Designing a Minibinder for a Hemerythrin Domain-Containing Protein

The target is a hemerythrin domain-containing protein from Halothiobacillus, possibly one domain of a longer protein.

Target sequence: MQRHAILIPRSREHHRSLRLARDLQRAELDAAYGQRQIRAAADDLRRHFSEEEKTFAVWVTELPDSHTVLSLLDRMHREHRSLIAIIDVLCADAPDFEPGAGSLSRRLAYHTFGQLLAEHIAFEERSLFPALQDCCLMAVSEMPAGVRPGVRPGVRPGVRPGVRHS

Starting binder, 72 residues: MSEREEERVFRRFSRRFARILKRMAEEAEEERRREGDEEGPEERAERARRFSREGFARIMRSMEREFEAELQ

Computed backbone of the complex, before any changes:
């Protein structure tokens, strides 16, 4: 498998979340059904975001410094905060998402959340996770196991932000 | 208006709404950083609730009105 063992549980959760995102974007979505689906998934989604934040905070301390990884983690945190805020609104009976807003308003809200959730997962699977894995591979290739003459192309890629000694 | 035409308008509004929400969330987080104070979990939760109360529902109503007007 190409996915690092640390990431496999998160990618499995992503598969489930993508099904939710697809359901919420269906053209014939029933508003009551959509609300039930979001409420049923909310705790799992919050836990998923929390596990990513905790896991990657520890993992990144074990990797070489990388501006790219740090920038992507910052984006991850921002998107988690946005998604949680939206989940809170969509789960609430509060006046902020007024009863009687009509099925169109609810359908628009569910569709938009589904789109944002899918985009967030794509960001993690296509940008963040590969960057973490590349940084991990860089840590292994920096080990003094001998000189590797064919490792240096003609151009430095800039993938060595620092050296980790602990 | 046909179901296909309604769906195209709906998707356009959903994409627009997604961009607005992303910008609002980014601005709120940037404002938190500029203020410089450390924010604990409870303060973060309260900021998220304010985001929900002060912006999301109002934007949804405004976009619903625009959507209905375009369908006429």

Nothing here was measured in a laboratory: the structures and every effect on binding are model predictions.

1. The first step makes two mutations in the binder's second helix, A57K and E64S. Together they yield a binder that, compared to the starting design, is predicted to grip the target far more firmly. The start has no reliable modelled pose, so there are no earlier contacts to compare. In the new model, Lys57 lies against the target's Val89 and Asp96 and forms a salt bridge with Asp96, while Ser64 hydrogen-bonds to the target's Ser105. A likely reason is that a positive charge at 57 suits the acidic Asp96, though the two mutations are not tested apart. Both are carried forward, and this design is the current lead.

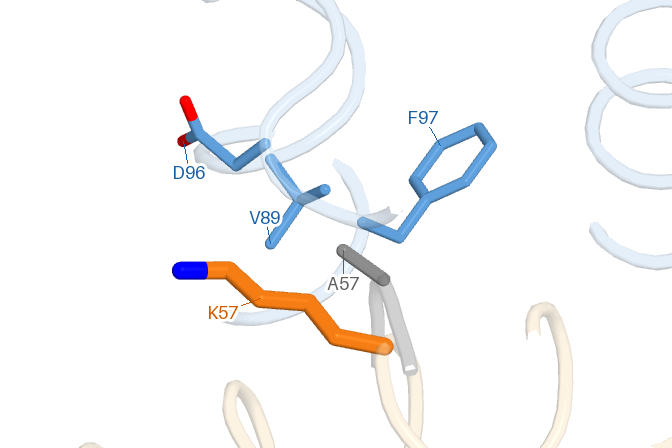
Close-up of A57K, with the old side chain in gray, the new one in orange, and the target's Val89, Asp96 and Phe97 in blue. Dashes in these pictures mark polar contacts in a single prediction; the description keeps to bonds found in a majority of the models.

2. The next step pairs F56M with L71F, both in the binder's second helix. In the event of these mutations, affinity for the target will probably decrease sharply. In the lead, Phe56 sits among the target's Ile86, Val89, Leu90 and Ala109; Met56 reaches only Ala85 and Ile86. Residue 71 touches the target's Leu104 either way. Elsewhere, binder Glu6 loses its salt bridge with target Arg107. Perhaps the flexible Met fills this nonpolar site less well than an aromatic ring, but L71F may contribute too. The lead is unchanged.

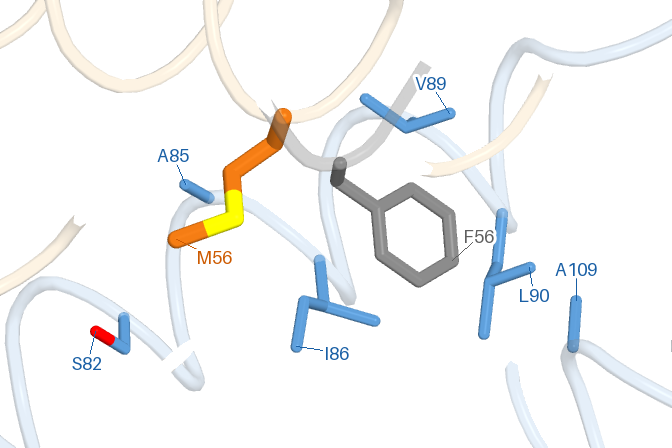
Close-up of F56M near the target's Ser82, Ala85, Ile86, Val89, Leu90 and Ala109.

3. Here F10S and R11S change neighbouring residues in the binder's first helix. The resulting binder is likely looser than the current lead. Phe10 rests against the target's Arg107, Leu108 and His111, whereas Ser10 keeps only slight contact with His111. Position 11 is marginal before and after. The probable cause is that small, polar Ser gives up most of the nonpolar contact at position 10, although the pair is tested only together. The lead stays as it is.

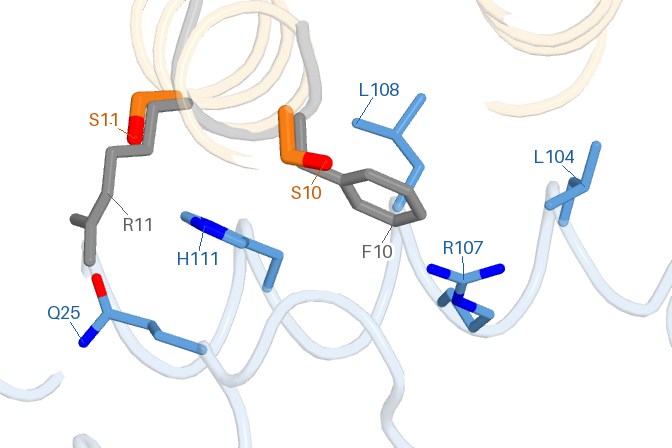
Close-up of F10S and R11S near the target's Gln25, Leu104, Arg107, Leu108 and His111.

4. This step combines E6D in the first helix with F56E in the second. If both are made, binding to the target is likely to be much poorer. In the lead, Glu6 forms a salt bridge with target Arg107, and Phe56 occupies its nonpolar site. The variant has no dependable pose, so its own contacts cannot be read. Asp6 keeps the negative charge on a shorter side chain; Glu56 would bring a charge to greasy surroundings, which is a plausible source of trouble. The lead is retained.

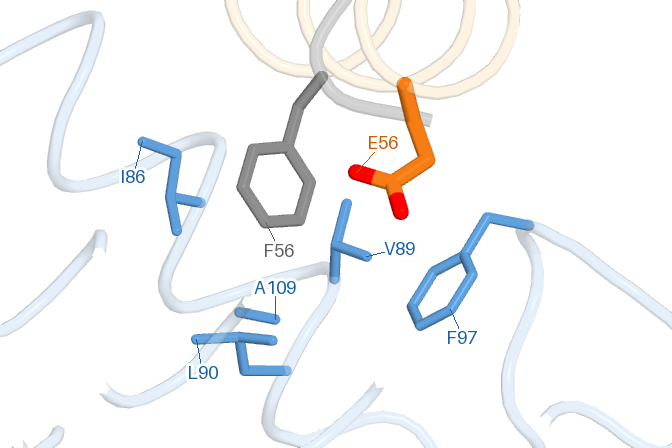
Close-up of F56E, laid onto the earlier design's pose, with the target's Ile86, Val89, Leu90, Phe97 and Ala109.

5. F10V and S14Q both fall in the binder's first helix. They yield a binder that, compared to the current lead, is predicted to grip the target far less firmly. Before the change, Phe10 touches the target's Arg107, Leu108 and His111, and Ser14 hydrogen-bonds to His111 while also touching Thr112. Afterwards the model offers no trustworthy placement. Val is nonpolar but much smaller than Phe, and Gln is bulkier than Ser, so either could disturb the fit; the pair cannot say which does. The lead holds.

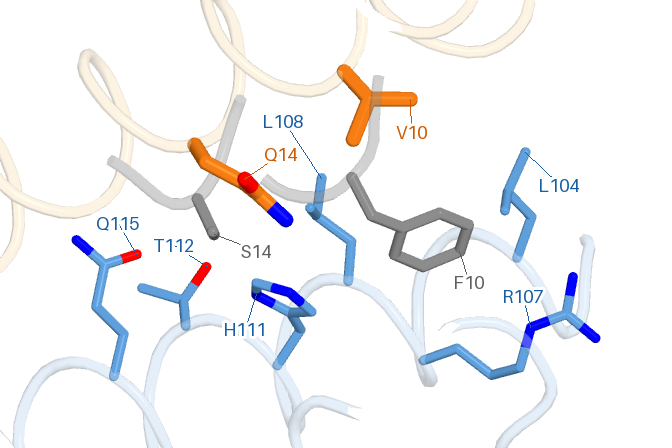
Close-up of F10V and S14Q near the target's Leu104, Arg107, Leu108, His111, Thr112 and Gln115.

6. A single mutation, A25Y, is made in the first helix. In the event of A25Y, affinity for the target will probably stay about the same. Ala25 has only a faint contact with the target's Ser82. Tyr25 lies against target Arg78 and hydrogen-bonds to target Arg81, but binder Arg32 loses its contact with Arg81. One possible reading is that the gain and the loss roughly cancel. A25Y is not carried forward.

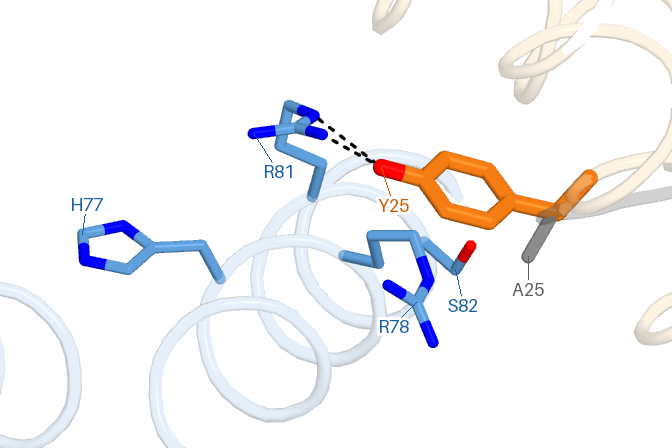
Close-up of A25Y near the target's His77, Arg78, Arg81 and Ser82.

7. This step joins E29R in the first helix to M60F in the second. The binder is likely on par with the current lead. Glu29 forms a salt bridge with target Arg81; Arg29 instead pairs with target Asp74, but sits close to the like-charged Arg78. Met60 touches the target's Phe97, Ser105, Leu108 and Ala109, and Phe60 keeps all of these but Leu108. Exchanging one salt bridge for another, with much of the nonpolar contact preserved, may explain the even result. Neither mutation is adopted.

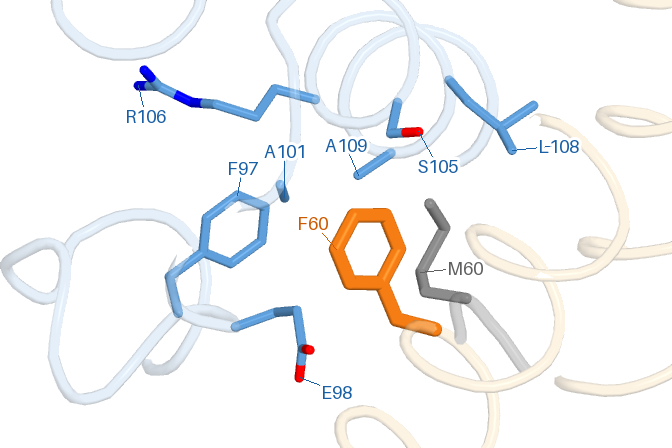
Close-up of M60F near the target's Phe97, Glu98, Ala101, Ser105, Arg106, Leu108 and Ala109.

8. Now E7D in the first helix is combined with K57T in the second. If both are made, binding to the target is likely to be much poorer. Lys57 contacts the target's Val89 and pairs with Asp96; Thr57 still touches Asp96, but has no charge to pair with it. Glu7 rests on target Ala27, while Asp7 makes only a weak approach. Binder Glu6 also loses its salt bridge with target Arg107. Loss of the charge at 57 is a reasonable suspect, but E7D could share the blame. The lead remains.

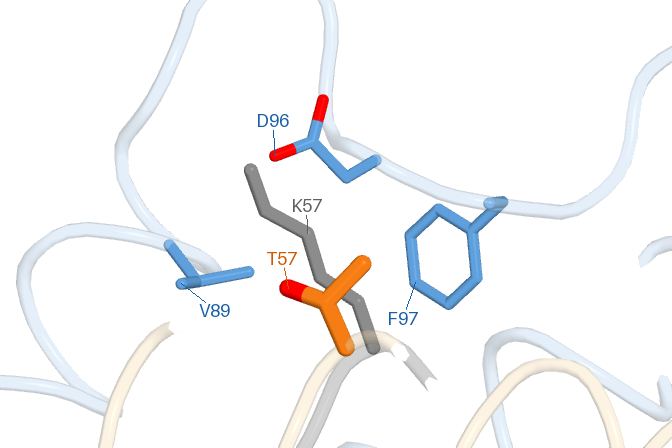
Close-up of K57T near the target's Val89, Asp96 and Phe97.

9. S14H in the first helix and F56N in the second come next. They yield a binder that, compared to the current lead, is predicted to grip the target far less firmly. Ser14 starts with a hydrogen bond to target His111, and Phe56 with its nonpolar neighbours Ile86, Val89, Leu90 and Ala109. No reliable pose shows what replaces them. Polar Asn is probably a poor match for that nonpolar site, while the effect of the larger His14 cannot be separated. The lead does not change.

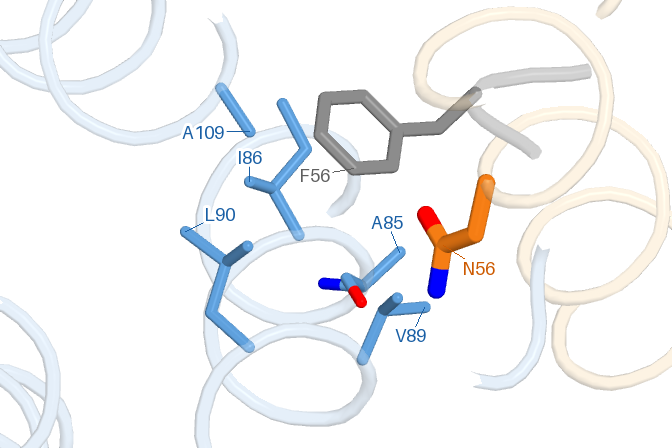
Close-up of F56N, laid onto the earlier design's pose, with the target's Ala85, Ile86, Val89, Leu90 and Ala109.

10. F13M is tested alone, in the binder's first helix. In the event of F13M, affinity for the target will probably decrease sharply. Phe13 touches the target's Leu108; Met13 has no lasting contact. Lys57 also loses its contact with target Val89, and the salt bridge to Arg107 passes from binder Glu6 to Glu7. Met is nonpolar too, so the loss of the aromatic ring may matter, but one lost contact hardly accounts for so large a drop. The lead stands.

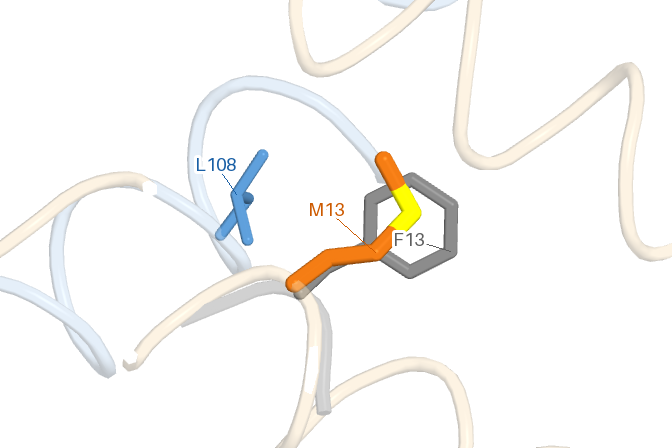
Close-up of F13M near the target's Leu108.

11. F10L returns to position 10, this time with no partner. The binder is likely much tighter than the current lead. Leu10 keeps the contacts with the target's Leu108 and His111 but gives up Arg107. Elsewhere, binder Phe17 gains contact with Leu108, and Ser64 settles against Ser105. Leu is nonpolar and smaller than Phe, which may allow a better fit here, although the contacts only partly explain so large a gain. F10L is carried forward alongside A57K and E64S, making a new current lead.

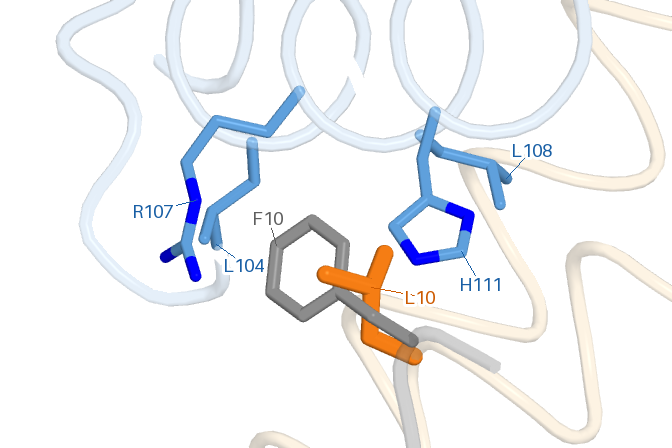
Close-up of F10L near the target's Leu104, Arg107, Leu108 and His111.

12. M63L and S64N are neighbouring mutations in the second helix. If both are made, binding to the target is likely to be poorer. Position 63 only grazes the target's Leu108, before and after. Ser64 both touches and hydrogen-bonds to target Ser105; Asn64 keeps the touch but loses the hydrogen bond. That loss is a likely contributor, though the two mutations are not separated. The lead from step 11 stays.

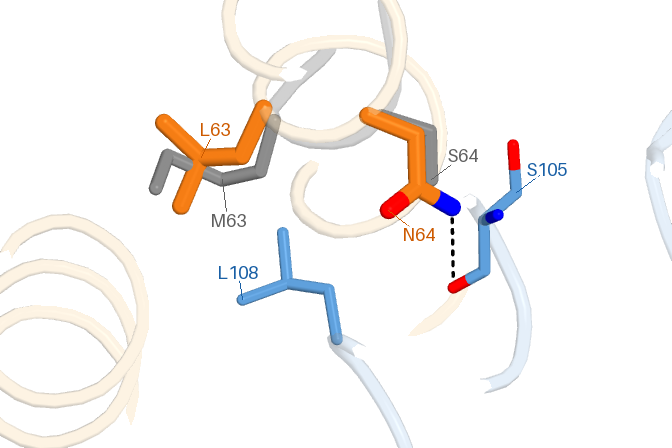
Close-up of M63L and S64N near the target's Ser105 and Leu108.

13. R15Q and F17M both lie in the first helix. They yield a binder that, compared to the current lead, is predicted to grip the target about as firmly. Residue 15 has only a slight contact with target Gln115 in either form, and residue 17 touches target Leu108 and Thr112 in both. Met is nonpolar like Phe, which may be enough at this position. Neither mutation is taken up.

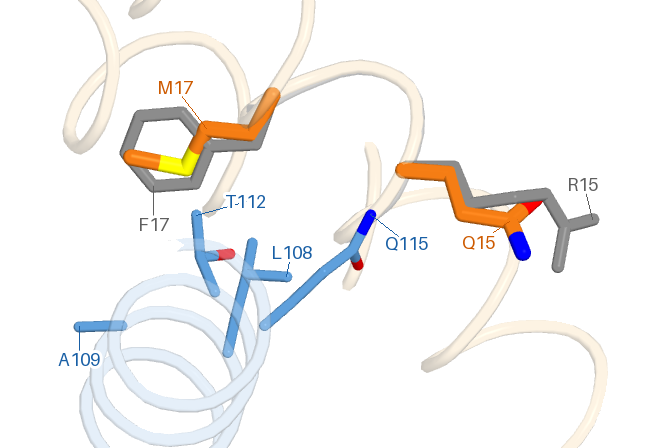
Close-up of R15Q and F17M near the target's Leu108, Ala109, Thr112 and Gln115.

14. F56H and F67Y replace two aromatic residues of the second helix. In the event of these mutations, affinity for the target will probably decrease sharply. In the lead, Phe56 touches the target's Ile86, Val89 and Leu90, and Phe67 touches Leu104 and Leu108. The variant has no dependable pose. Both replacements are aromatic but more polar than Phe, which may suit these nonpolar neighbours poorly; which one matters more is unknown. The lead is kept.

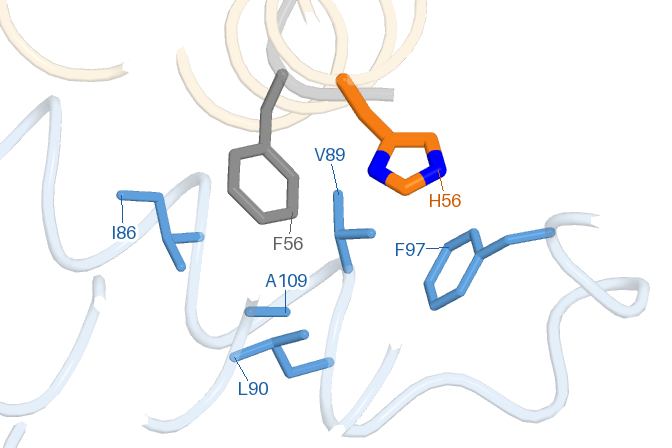
Close-up of F56H, laid onto the earlier design's pose, with the target's Ile86, Val89, Leu90, Phe97 and Ala109.

15. F56L tests position 56 by itself. The binder is likely looser than the current lead. Leu56 still touches the target's Ile86 and Val89 and adds Ala85, but it loses Leu90. Met60 picks up Val89 and Leu90, while binder Arg53 lets go of Ala85. Since Leu is also nonpolar, the site probably favours the larger aromatic ring as well as greasiness. The lead is unaltered.

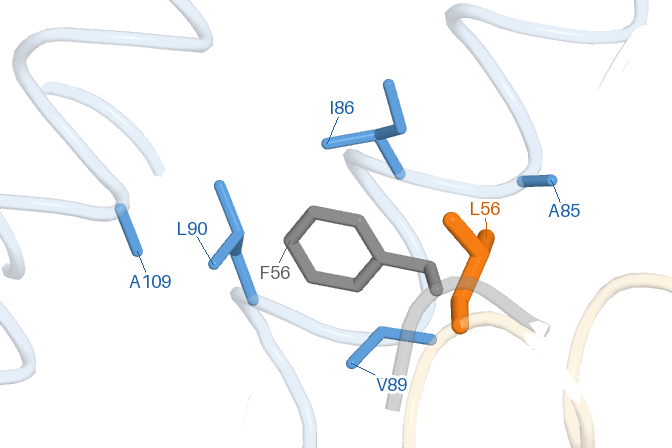
Close-up of F56L near the target's Ala85, Ile86, Val89, Leu90 and Ala109.

16. R49E and M60L both sit in the second helix. If both are made, binding to the target is likely to be better. Arg49 scarcely meets target Ala85, whereas Glu49 touches Arg81 and Ile84 and forms a salt bridge with Arg81, despite lying near the like-charged Asp88. Leu60 keeps Phe97 and Ala109 and adds Leu108. Binder Arg53 gains a salt bridge with Asp88, while Glu29 loses its own with Arg81. The opposite charge facing Arg81 is a plausible help, but the pair shares the credit. Both mutations are carried forward.

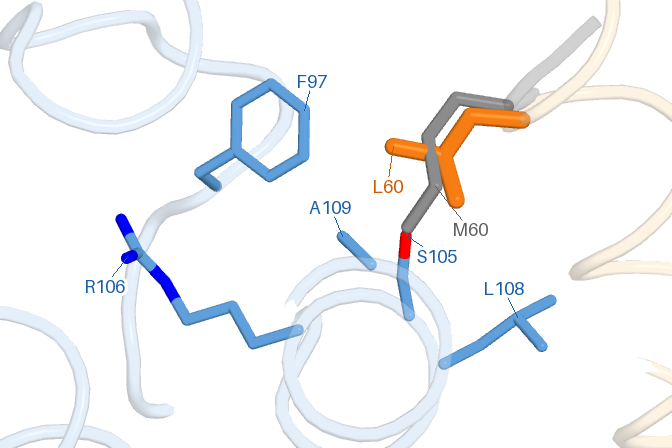
Close-up of M60L near the target's Phe97, Ser105, Arg106, Leu108 and Ala109.

The best design overall is this last one, carrying F10L, R49E, A57K, M60L and E64S. It is predicted to bind far better than the start.

Final binder: MSEREEERVLRRFSRRFARILKRMAEEAEEERRREGDEEGPEERAERAERFSREGFKRILRSMSREFEAELQ

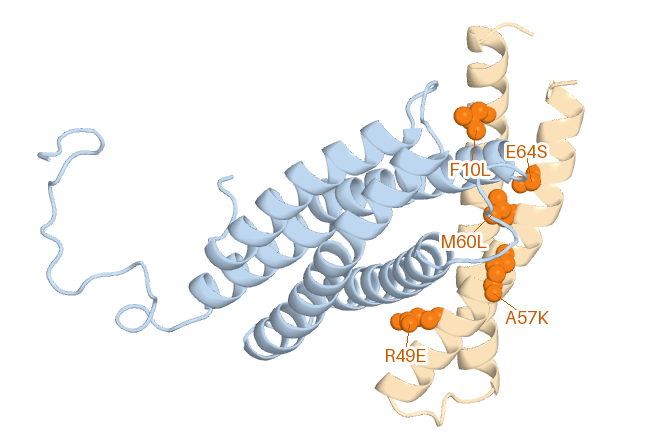
The whole final complex, with the target in pale blue, the binder in pale orange, and the side chains that differ from the start as orange spheres.

What this target wants from a binder

The predictions favor two helices with a nonpolar core and well-placed charges around it. Position 56 gives the clearest lesson: keep Phe against the target's Ile86, Val89, Leu90 and Ala109. Leu alone is predicted to weaken binding, and Met, Glu, Asn and His all appear in weaker pairs. At position 10, near Leu108 and His111, Leu is favored over Phe; Ser and Val fare poorly, though only in pairs. Phe13 is best kept, even though its contacts do not fully show why. Position 17 seems to accept Phe or Met, and position 60 accepts nonpolar side chains, with Leu in the best design.

For charge, the predictions favor Lys57 near Asp96 and Glu49 near Arg81, with Arg53 facing Asp88. Small Ser residues at 14 and 64 suit hydrogen bonds to His111 and Ser105, and the larger replacements tried there all appear in weaker designs. What to avoid is polar or charged side chains at 56 and the loss of charge at 57. Except for F10L, F13M, F56L and A25Y, the mutations were tested in pairs, so their separate effects remain uncertain.